Designing a minibinder for a bacterial HNH motif protein

The target was a bacterial protein containing an HNH endonuclease signature motif, possibly a single domain of it. Its site comprised an exposed strand edge, a neighboring helix and the loops around them. All structures and changes in binding described here came from computation, not experiment.

Target sequence: MNFPLASSWFIQKQYISLLRKQFNSSSRKNFLKNLSDSAKKVSTLKKYGFSDLEIAEIQNGKLPNQSWQVHHIKPLDDGGTNAFENLTLIRTNPYHAALTNAQNTMTKGMKAGDVKVLDWPMIDIDIYPPLE

Starting binder, 94 residues: MLTTAERARAAAARNGGFARVRIRLLADTDREYSAEVQLIDADGRPLSEPHRIDVHANPRDPDSARRARSALFLAIQDWLAGRATGPTTTIYLR

Predicted complex (target, then binder):
Amino acid sequence: MNFPLASSWFIQKQYISLLRKQFNSSSRKNFLKNLSDSAKKVSTLKKYGFSDLEIAEIQNGKLPNQSWQVHHIKPLDDGGTNAFENLTLIRTNPYHAALTNAQNTMTKGMKAGDVKVLDWPMIDIDIYPPLE
Amino acid sequence: MLTTAERARAAAARNGGFARVRIRLLADTDREYSAEVQLIDADGRPLSEPHRIDVHANPRDPDSARRARSALFLAIQDWLAGRATGPTTTIYLR
């Protein structure tokens, strides 16, 4: 085991892996439940536009539908945490994966030093809770 | 003074819903996929300061290049939406 930099990097990688496991097993679910665990919070979700069925899913710690995901504001790989203030519920275009694949393909084959100009579609992205 | 996100939305309004982005690939090794991106107008003039995106790739992952390009795409979307904090976005792939 190499000290100090190699040990520090290895410990950081193990810590990030632990955080990712924690997110998948508990933090994501708890964040969603926290968004919906009072009458006032449910009222806020309704005003934002979630249906009764979608809110019931959120109360059960599940995503309201397949267009939403829980996103880290600061990625775990960049020193982010699973604290609720670092999490947000984000909705993207329902064809986001297909759009991502098309744009990923458009940059395929670029080499270091290459310059390319792309017309980037401006995607409407919804975030809950809304930014202040 | 307009933010990058405000400038991107204004430019897209004049271009059918598309913001024009110049992408300069800086590194495409098995350990690093890095690019510099900049919002430009129809004449190629800068509309934003450059933004740097560094992806630290996993050289042992056979899917690393595809994952790095996907990470770059998401970082560009975050930057154009005004969610980037500072001049550089850094991403570590597993």
């Amino acid at each position: 085991m190499n000290f100090p930099l190699a040990s520090s990097w290895f410990i950081q990688k193990q810590y990030i892996s632990l955080l990712r496991k924690q997110f998948n097993s508990s933090s994501r679910k708890n964040f969603l439940k926290n968004l919906s665990d009072s009458a006032k919070k449910v009222s806020t979700l309704k005003k934002y536009g979630f249906s009764d069925l979608e809110i019931a899913e959120i109360q059960n710690g599940k995503l309201p539908n397949q267009s939403w995901q829980v996103h880290h504001i600061k990625p775990l790989d960049d020193g982010g945490t699973n604290a609720f203030e670092n999490l947000t519920l984000i909705r993207t275009n329902p064809y986001h994966a297909a759009l991502t694949n098309a744009q990923n393909t458009m940059t395929k084959g670029m080499k270091a030093g290459d310059v390319k100009v792309l017309d980037w579609p401006m995607i409407d992205i919804d975030i809950y809770p809304p930014l202040e | 003074m307009l933010t990058t996100a405000e400038r991107a939305r204004a430019a897209a309004a004049r271009n059918g819903g598309f913001a024009r982005v110049r992408i300069r690939l800086l590194a495409d090794t098995d350990r690093e996929y890095s690019a510099e991106v900049q919002l430009i107008d129809a004449d190629g003039r800068p509309l934003s300061e450059p933004h740097r995106i560094d992806v630290h790739a996993n050289p042992r992952d056979p899917d690393s290049a595809r994952r790095a390009r996907s990470a770059l795409f998401l970082a560009i979307q975050d930057w154009l939406a005004g969610r980037a904090t500072g001049p550089t976005t850094t991403i570590y792939l597993r």

The binder's first strand paired with the target's Gly113 to Trp120, its second helix lay against Gln103 and Trp120, and its first helix met Met122. All mutations were in the binder; three-letter names denote target residues unless marked otherwise.

The first step changed alanine 10 to glutamate and alanine 81 to glycine, helical positions with no steady target contact. This binder was predicted to stick about as well as the starting one, which remained the working design. The pose shifted, but neither new residue engaged the target.

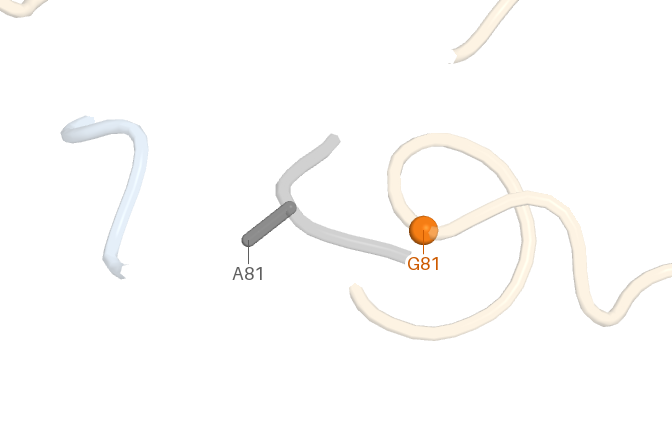
Alanine 81 to glycine, with no target residue near enough to draw; close-ups show old side chains in gray, new ones in orange and target residues in blue. Here and below, any dashes link polar atoms that lie close in one sampled model; a bond that most other predictions lack is treated as absent in the text.

Next came tyrosine 33 to leucine and isoleucine 91 to valine, both on strands; only the tyrosine had touched the target, grazing Thr107. Binding was expected to be stronger, and the pair entered the working design. Neither new residue made steady contact, but the binder's Arg69 now packed on Met106 and hydrogen-bonded to Thr107. Removing the ring may have given it room.

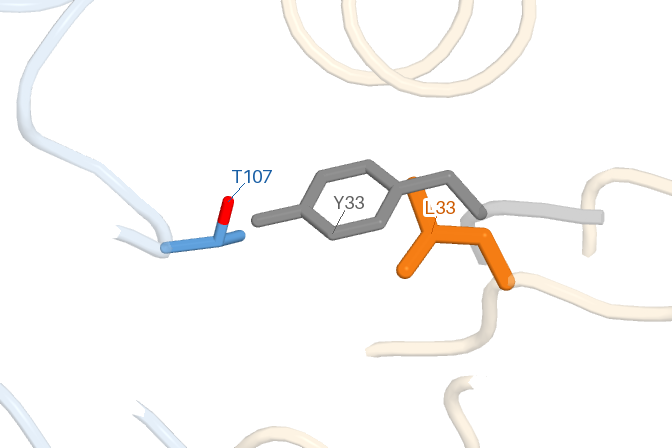
Tyrosine 33 to leucine, beside Thr107.

The following step combined threonine 4 to isoleucine, arginine 22 to glutamate and arginine 60 to aspartate. Only the binder's Arg22 had been in contact, against Val115. Predicted affinity stood far above that of the working design, and all three were carried forward. The glutamate still lay on Val115. The binder's Val21 gained packing on Trp120 and its Gly17 a backbone hydrogen bond to Tyr128, while several Met122 contacts went. Shedding positive charge may have suited a site bearing Lys111 and Lys116, but no single mutation could be credited.

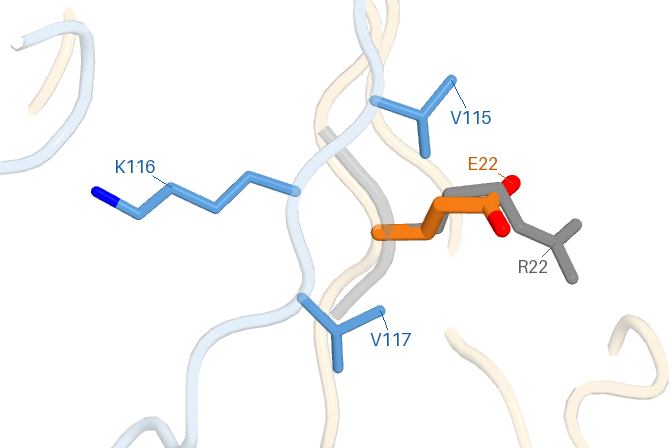
Arginine 22 to glutamate by Val115, Lys116 and Val117, with the old binder laid onto the new pose.

Isoleucine 40 to valine, aspartate 54 to asparagine and alanine 81 to glycine followed. The isoleucine had packed on Val117, and the alanine had brushed Met122. The variant was modelled to hold on as well as the working design and was not kept. Valine hardly reached Val117 and the other two made no steady contact, suggesting these edge contacts mattered little.

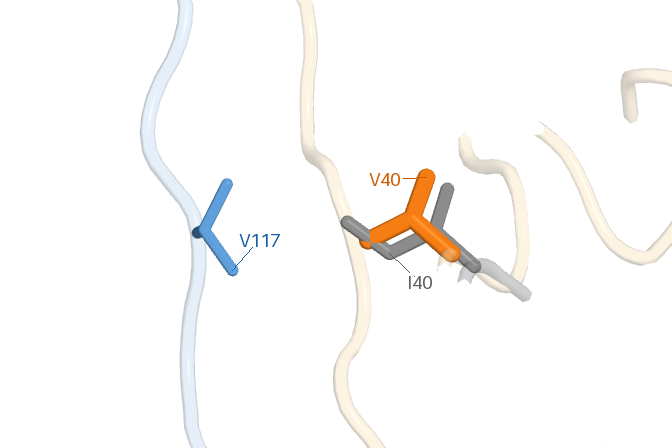
Isoleucine 40 to valine, beside Val117.

Arginine 20 to histidine was paired with glutamine 77 to valine. The arginine had rested on Val117, and the glutamine had hydrogen-bonded to the backbone of the target's Ile73. Expected binding was weaker than the working design's. Histidine bonded to Asp119, but valine, whose side chain cannot hydrogen-bond, only grazed Trp120. That lost bond may have contributed, as may the binder's Arg69 now sitting near the like-charged Lys108.

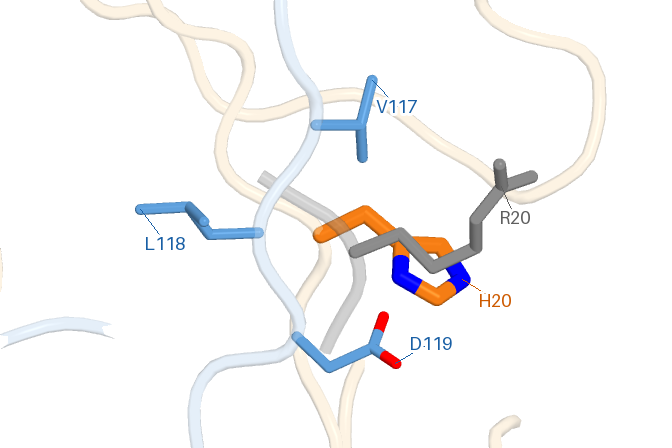
Arginine 20 to histidine, with Val117, Leu118 and Asp119.

Another step took glutamate 22 to arginine and phenylalanine 73 to arginine. The glutamate had touched Val115, and the ring had nestled among Leu99, Ala102, Gln103, Met106 and Trp120. Computed affinity fell far below the working design's. The binder's Arg22 kept Val115, while its Arg73 hydrogen-bonded to Gln103 and Asn104 but left Leu99, Ala102 and Met106. Polar bonds probably compensated poorly for hydrophobic packing, though the reversal at 22 could also have cost.

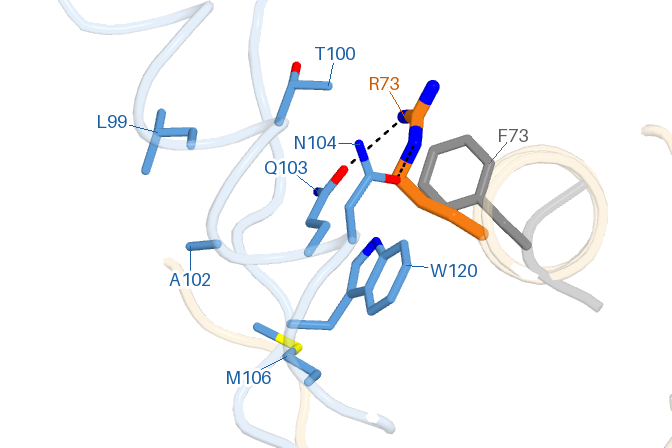
Phenylalanine 73 to arginine, among Leu99, Ala102, Gln103, Asn104, Met106 and Trp120.

Glutamate 22 to aspartate and leucine 26 to isoleucine altered residues that had packed on Val115 and skimmed Ala112, respectively. This binder was predicted to stick far worse than the working design. Both contacts persisted, though the binder's Val21 lost Trp120. The contacts explained little of so large a drop; aspartate's poor fit to strands was one possibility.

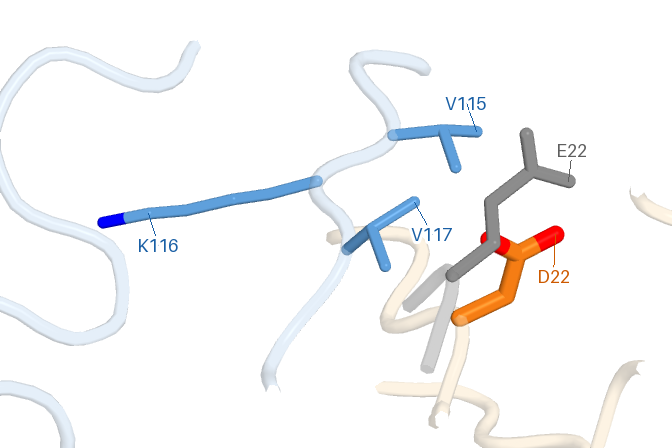
Glutamate 22 to aspartate, with Val115, Lys116 and Val117.

Then came leucine 25 to lysine and phenylalanine 73 to asparagine. The leucine had packed on Met110, Lys111 and Ala112, and the ring on the patch around Met106 and Trp120. Binding was expected to be much weaker than the working design's. Lysine kept the backbone pairing with Gly113 and Asp114 but swung to Thr107, leaving Lys111 and Ala112. Asparagine retained only Gln103 and Trp120. Both swaps plausibly sacrificed hydrophobic burial.

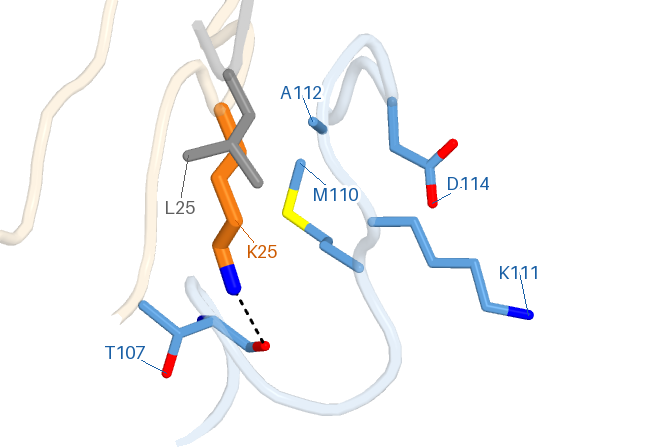
Leucine 25 to lysine, near Thr107, Met110, Lys111 and Ala112.

Alanine 10 to glutamine, aspartate 30 to arginine and serine 64 to phenylalanine all involved residues without steady target contact. Predicted affinity stood level with that of the working design, which was retained. The replacements also stayed off the target, probably explaining the indifference.

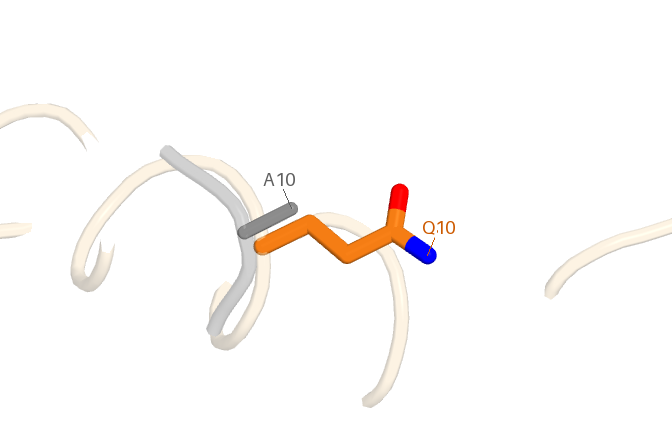
Alanine 10 to glutamine, with no target residue close enough to show.

The next step made arginine 9 to glutamine, glycine 16 to asparagine and leucine 72 to valine. These had provided a salt bridge to Asp124, a backbone hydrogen bond to Tyr95 and packing on Met106. The variant was modelled to stick as well as the working design and was set aside. The latter two contacts survived, and glutamine packed on Met122 and Asp124 and bonded to Met122's backbone, perhaps offsetting the lost bridge.

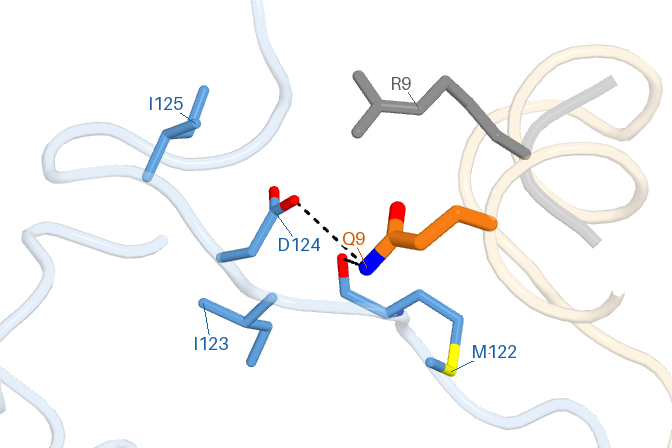
Arginine 9 to glutamine, beside Met122, Ile123 and Asp124.

Phenylalanine 18 to methionine accompanied phenylalanine 73 to arginine and glutamine 77 to methionine. The first ring had covered Pro94, Tyr95, Ala98 and Asp119 to Pro121, the second had filled the Met106 patch, and the glutamine had bonded to the target's Ile73. Expected binding was far weaker than the working design's. The binder's Met18 lost Ala98, and its Met77 traded the hydrogen bond for packing on Lys74 and Trp120. Arginine formed a salt bridge with Asp78 but left Trp120, again suggesting that polar contacts could not replace the ring.

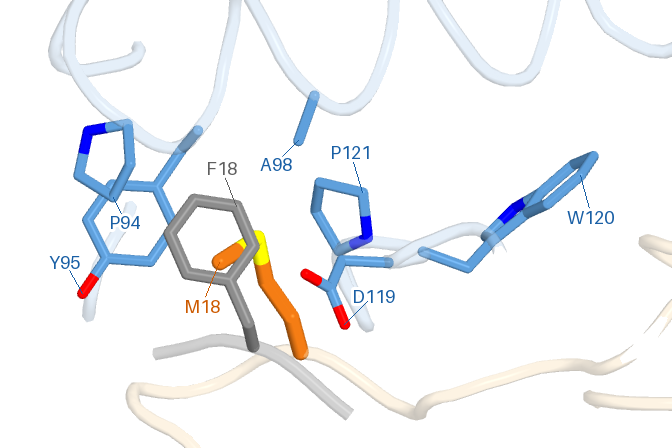
Phenylalanine 18 to methionine, with Pro94, Tyr95, Ala98, Trp120 and Pro121.

Arginine 9 to phenylalanine and arginine 24 to glutamine replaced the Asp124 salt bridge partner and a residue lying on Val115. Computed affinity stood below the working design's. Phenylalanine packed on Met122 and Asp124, while glutamine kept Val115 and bonded to Gly113's backbone. Unlike the earlier glutamine at 9, the ring offered no polar substitute for the bridge, although position 24 might equally have been responsible.

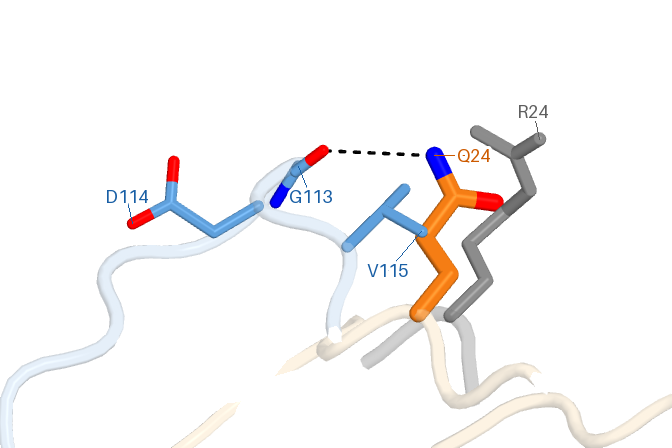
Arginine 24 to glutamine, with Gly113, Asp114 and Val115.

Alanine 5 to tryptophan came with leucine 74 to phenylalanine. The alanine had just reached Met122, and the leucine had packed on Pro75 and Asp78. This binder was predicted to hold far less well than the working design. Tryptophan lay on Met122 and Asp124, but phenylalanine merely brushed Asp78 and Gln103, and the binder's Gln77 lost its hydrogen bond. The added bulk may have unseated the second helix.

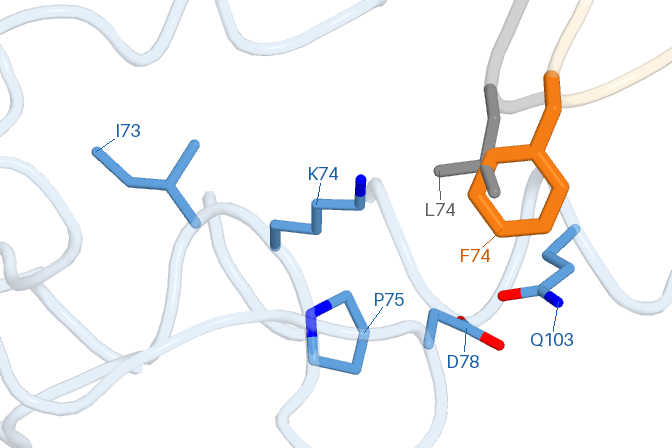
Leucine 74 to phenylalanine, near the target's Ile73, Pro75, Asp78 and Gln103.

A further step combined arginine 24 to histidine, phenylalanine 73 to valine and leucine 80 to phenylalanine. They had touched, in turn, Val115, the Met106 patch, and Trp120 with Met122. Binding was expected to be much weaker than the working design's. Positions 24 and 80 kept their partners, but valine lost Leu99, Ala102 and Met106. The pose shifted and the backbone bonds to Tyr95 and Tyr128 disappeared, possibly because valine left the patch underfilled.

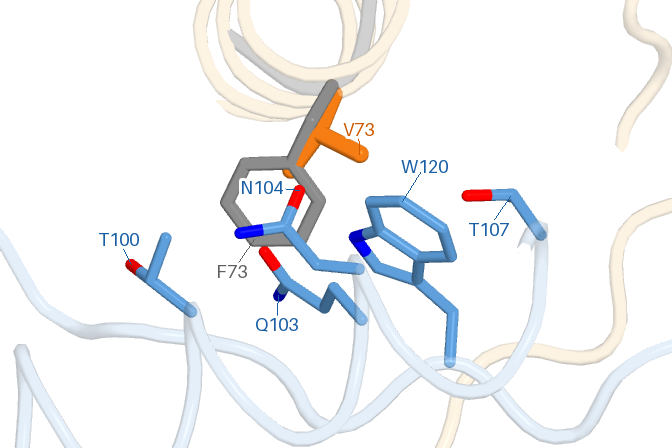
Phenylalanine 73 to valine by Gln103, Asn104 and Trp120, with the old binder overlaid on the new pose.

Alanine 57 to lysine was joined by arginine 69 to glutamine. The alanine had no steady contact, and the arginine by now only skimmed Gln103, Asn104, Met106 and Thr107. Predicted affinity rose above the working design's, and both mutations were adopted. Lysine stayed off the target, while glutamine made hydrogen bonds to Thr107, including its backbone, and the binder's Leu25 also reached Thr107. A shorter, neutral side chain probably suited this spot near Lys108, though it was not tested alone.

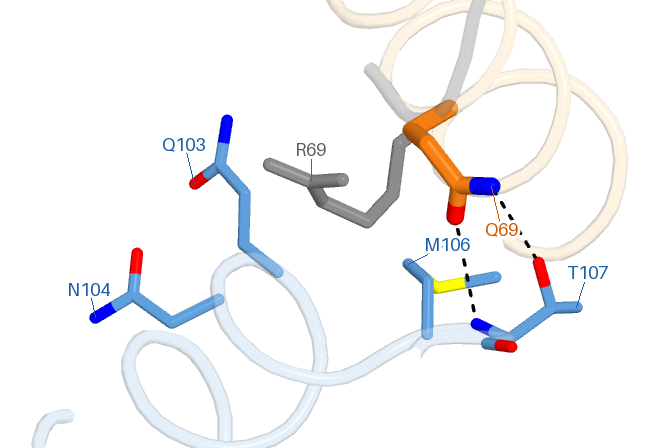
Arginine 69 to glutamine, with Gln103, Asn104, Met106 and Thr107.

Proline 62 to asparagine, phenylalanine 73 to isoleucine and glutamine 77 to tyrosine came next. The proline had been clear of the target, the ring had touched Ala102, Gln103, Met106 and Trp120, and the glutamine had bonded to the target's Ile73. The variant was modelled to stick far worse than the new working design. Isoleucine lost Ala102, and tyrosine moved the hydrogen bond to Ile123's backbone. Hydrophobicity alone seemed insufficient at 73, although the tyrosine confounded that reading.

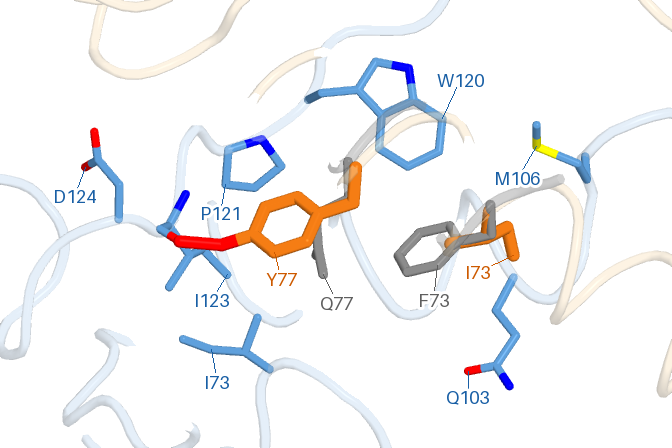
Phenylalanine 73 to isoleucine and glutamine 77 to tyrosine, near the target's Ile73, Met106, Trp120 and Ile123.

Valine 21 to tyrosine, leucine 26 to phenylalanine and leucine 72 to phenylalanine enlarged side chains that had met Trp120, grazed Ala112 and packed on Met106, respectively. Expected binding was weaker than the working design's. Tyrosine kept its backbone pairing and spread over Leu118 to Trp120, and the ring at 72 added Thr107. However, the binder's Ile23 lost Leu118 and its Glu22 lost Val117, hinting at crowding along the paired strand.

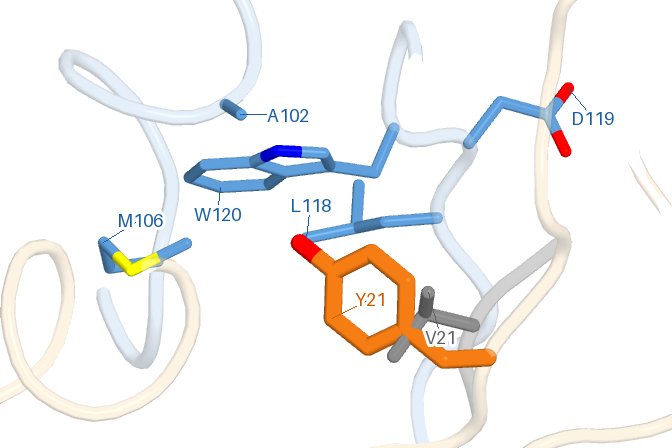
Valine 21 to tyrosine, among Ala102, Met106, Leu118 and Trp120.

Phenylalanine 18 to tyrosine, leucine 26 to phenylalanine and phenylalanine 73 to threonine changed residues lying by Pro94 and Tyr95, at Ala112 and on the Met106 patch. Computed affinity stood far below the working design's. Tyrosine gave up Pro94 and gained Trp120, position 26 still only grazed Ala112, and threonine lost Ala102. The missing ring at 73 was again the likeliest cause.

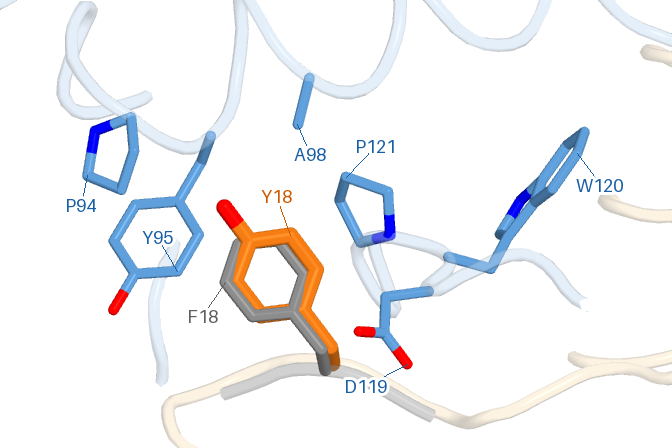
Phenylalanine 18 to tyrosine, with Pro94, Tyr95, Ala98, Trp120 and Pro121.

The best design overall carried seven mutations, giving the binder Ile4, Glu22, Leu33, Lys57, Asp60, Gln69 and Val91. It was predicted to bind far better than the start, with a confidently modelled interface.

Final binder: MLTIAERARAAAARNGGFARVEIRLLADTDRELSAEVQLIDADGRPLSEPHRIDVHKNPDDPDSARRAQSALFLAIQDWLAGRATGPTTTVYLR

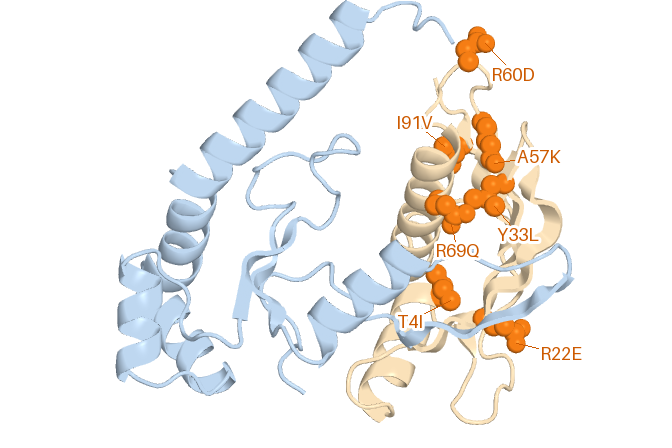
The final complex, with the target in pale blue, the binder in pale orange and side chains differing from the start as orange spheres.

The predictions favored a binder strand, positions 19 to 25, paired backbone to backbone with the target's Gly113 to Trp120. Along it they favored aliphatic side chains at 21, 23 and 25, facing Trp120, Leu118 and Met110, and glutamate at 22 over Val115. Phenylalanine at 18 covered Pro94, Tyr95 and Ala98. On the binder's second helix, they favored phenylalanine at 73 against Ala102, Met106 and Trp120, leucine at 74 by Pro75, and glutamines at 69 and 77 bonding to the target's Thr107 and Ile73. The binder's Ile76 and Leu80 completed the packing on Trp120.

Above all, the predictions argued against replacing the binder's Phe73: every variant lacking it fared far worse, though each carried other mutations. They also disfavored designs with lysine at 25, aspartate at 22, no glutamine at 77 or extra aromatic bulk at 21, 72 and 74, with the same caveat. Additional hydrogen bonds and salt bridges did not rescue predicted binding when the central hydrophobic packing was disturbed.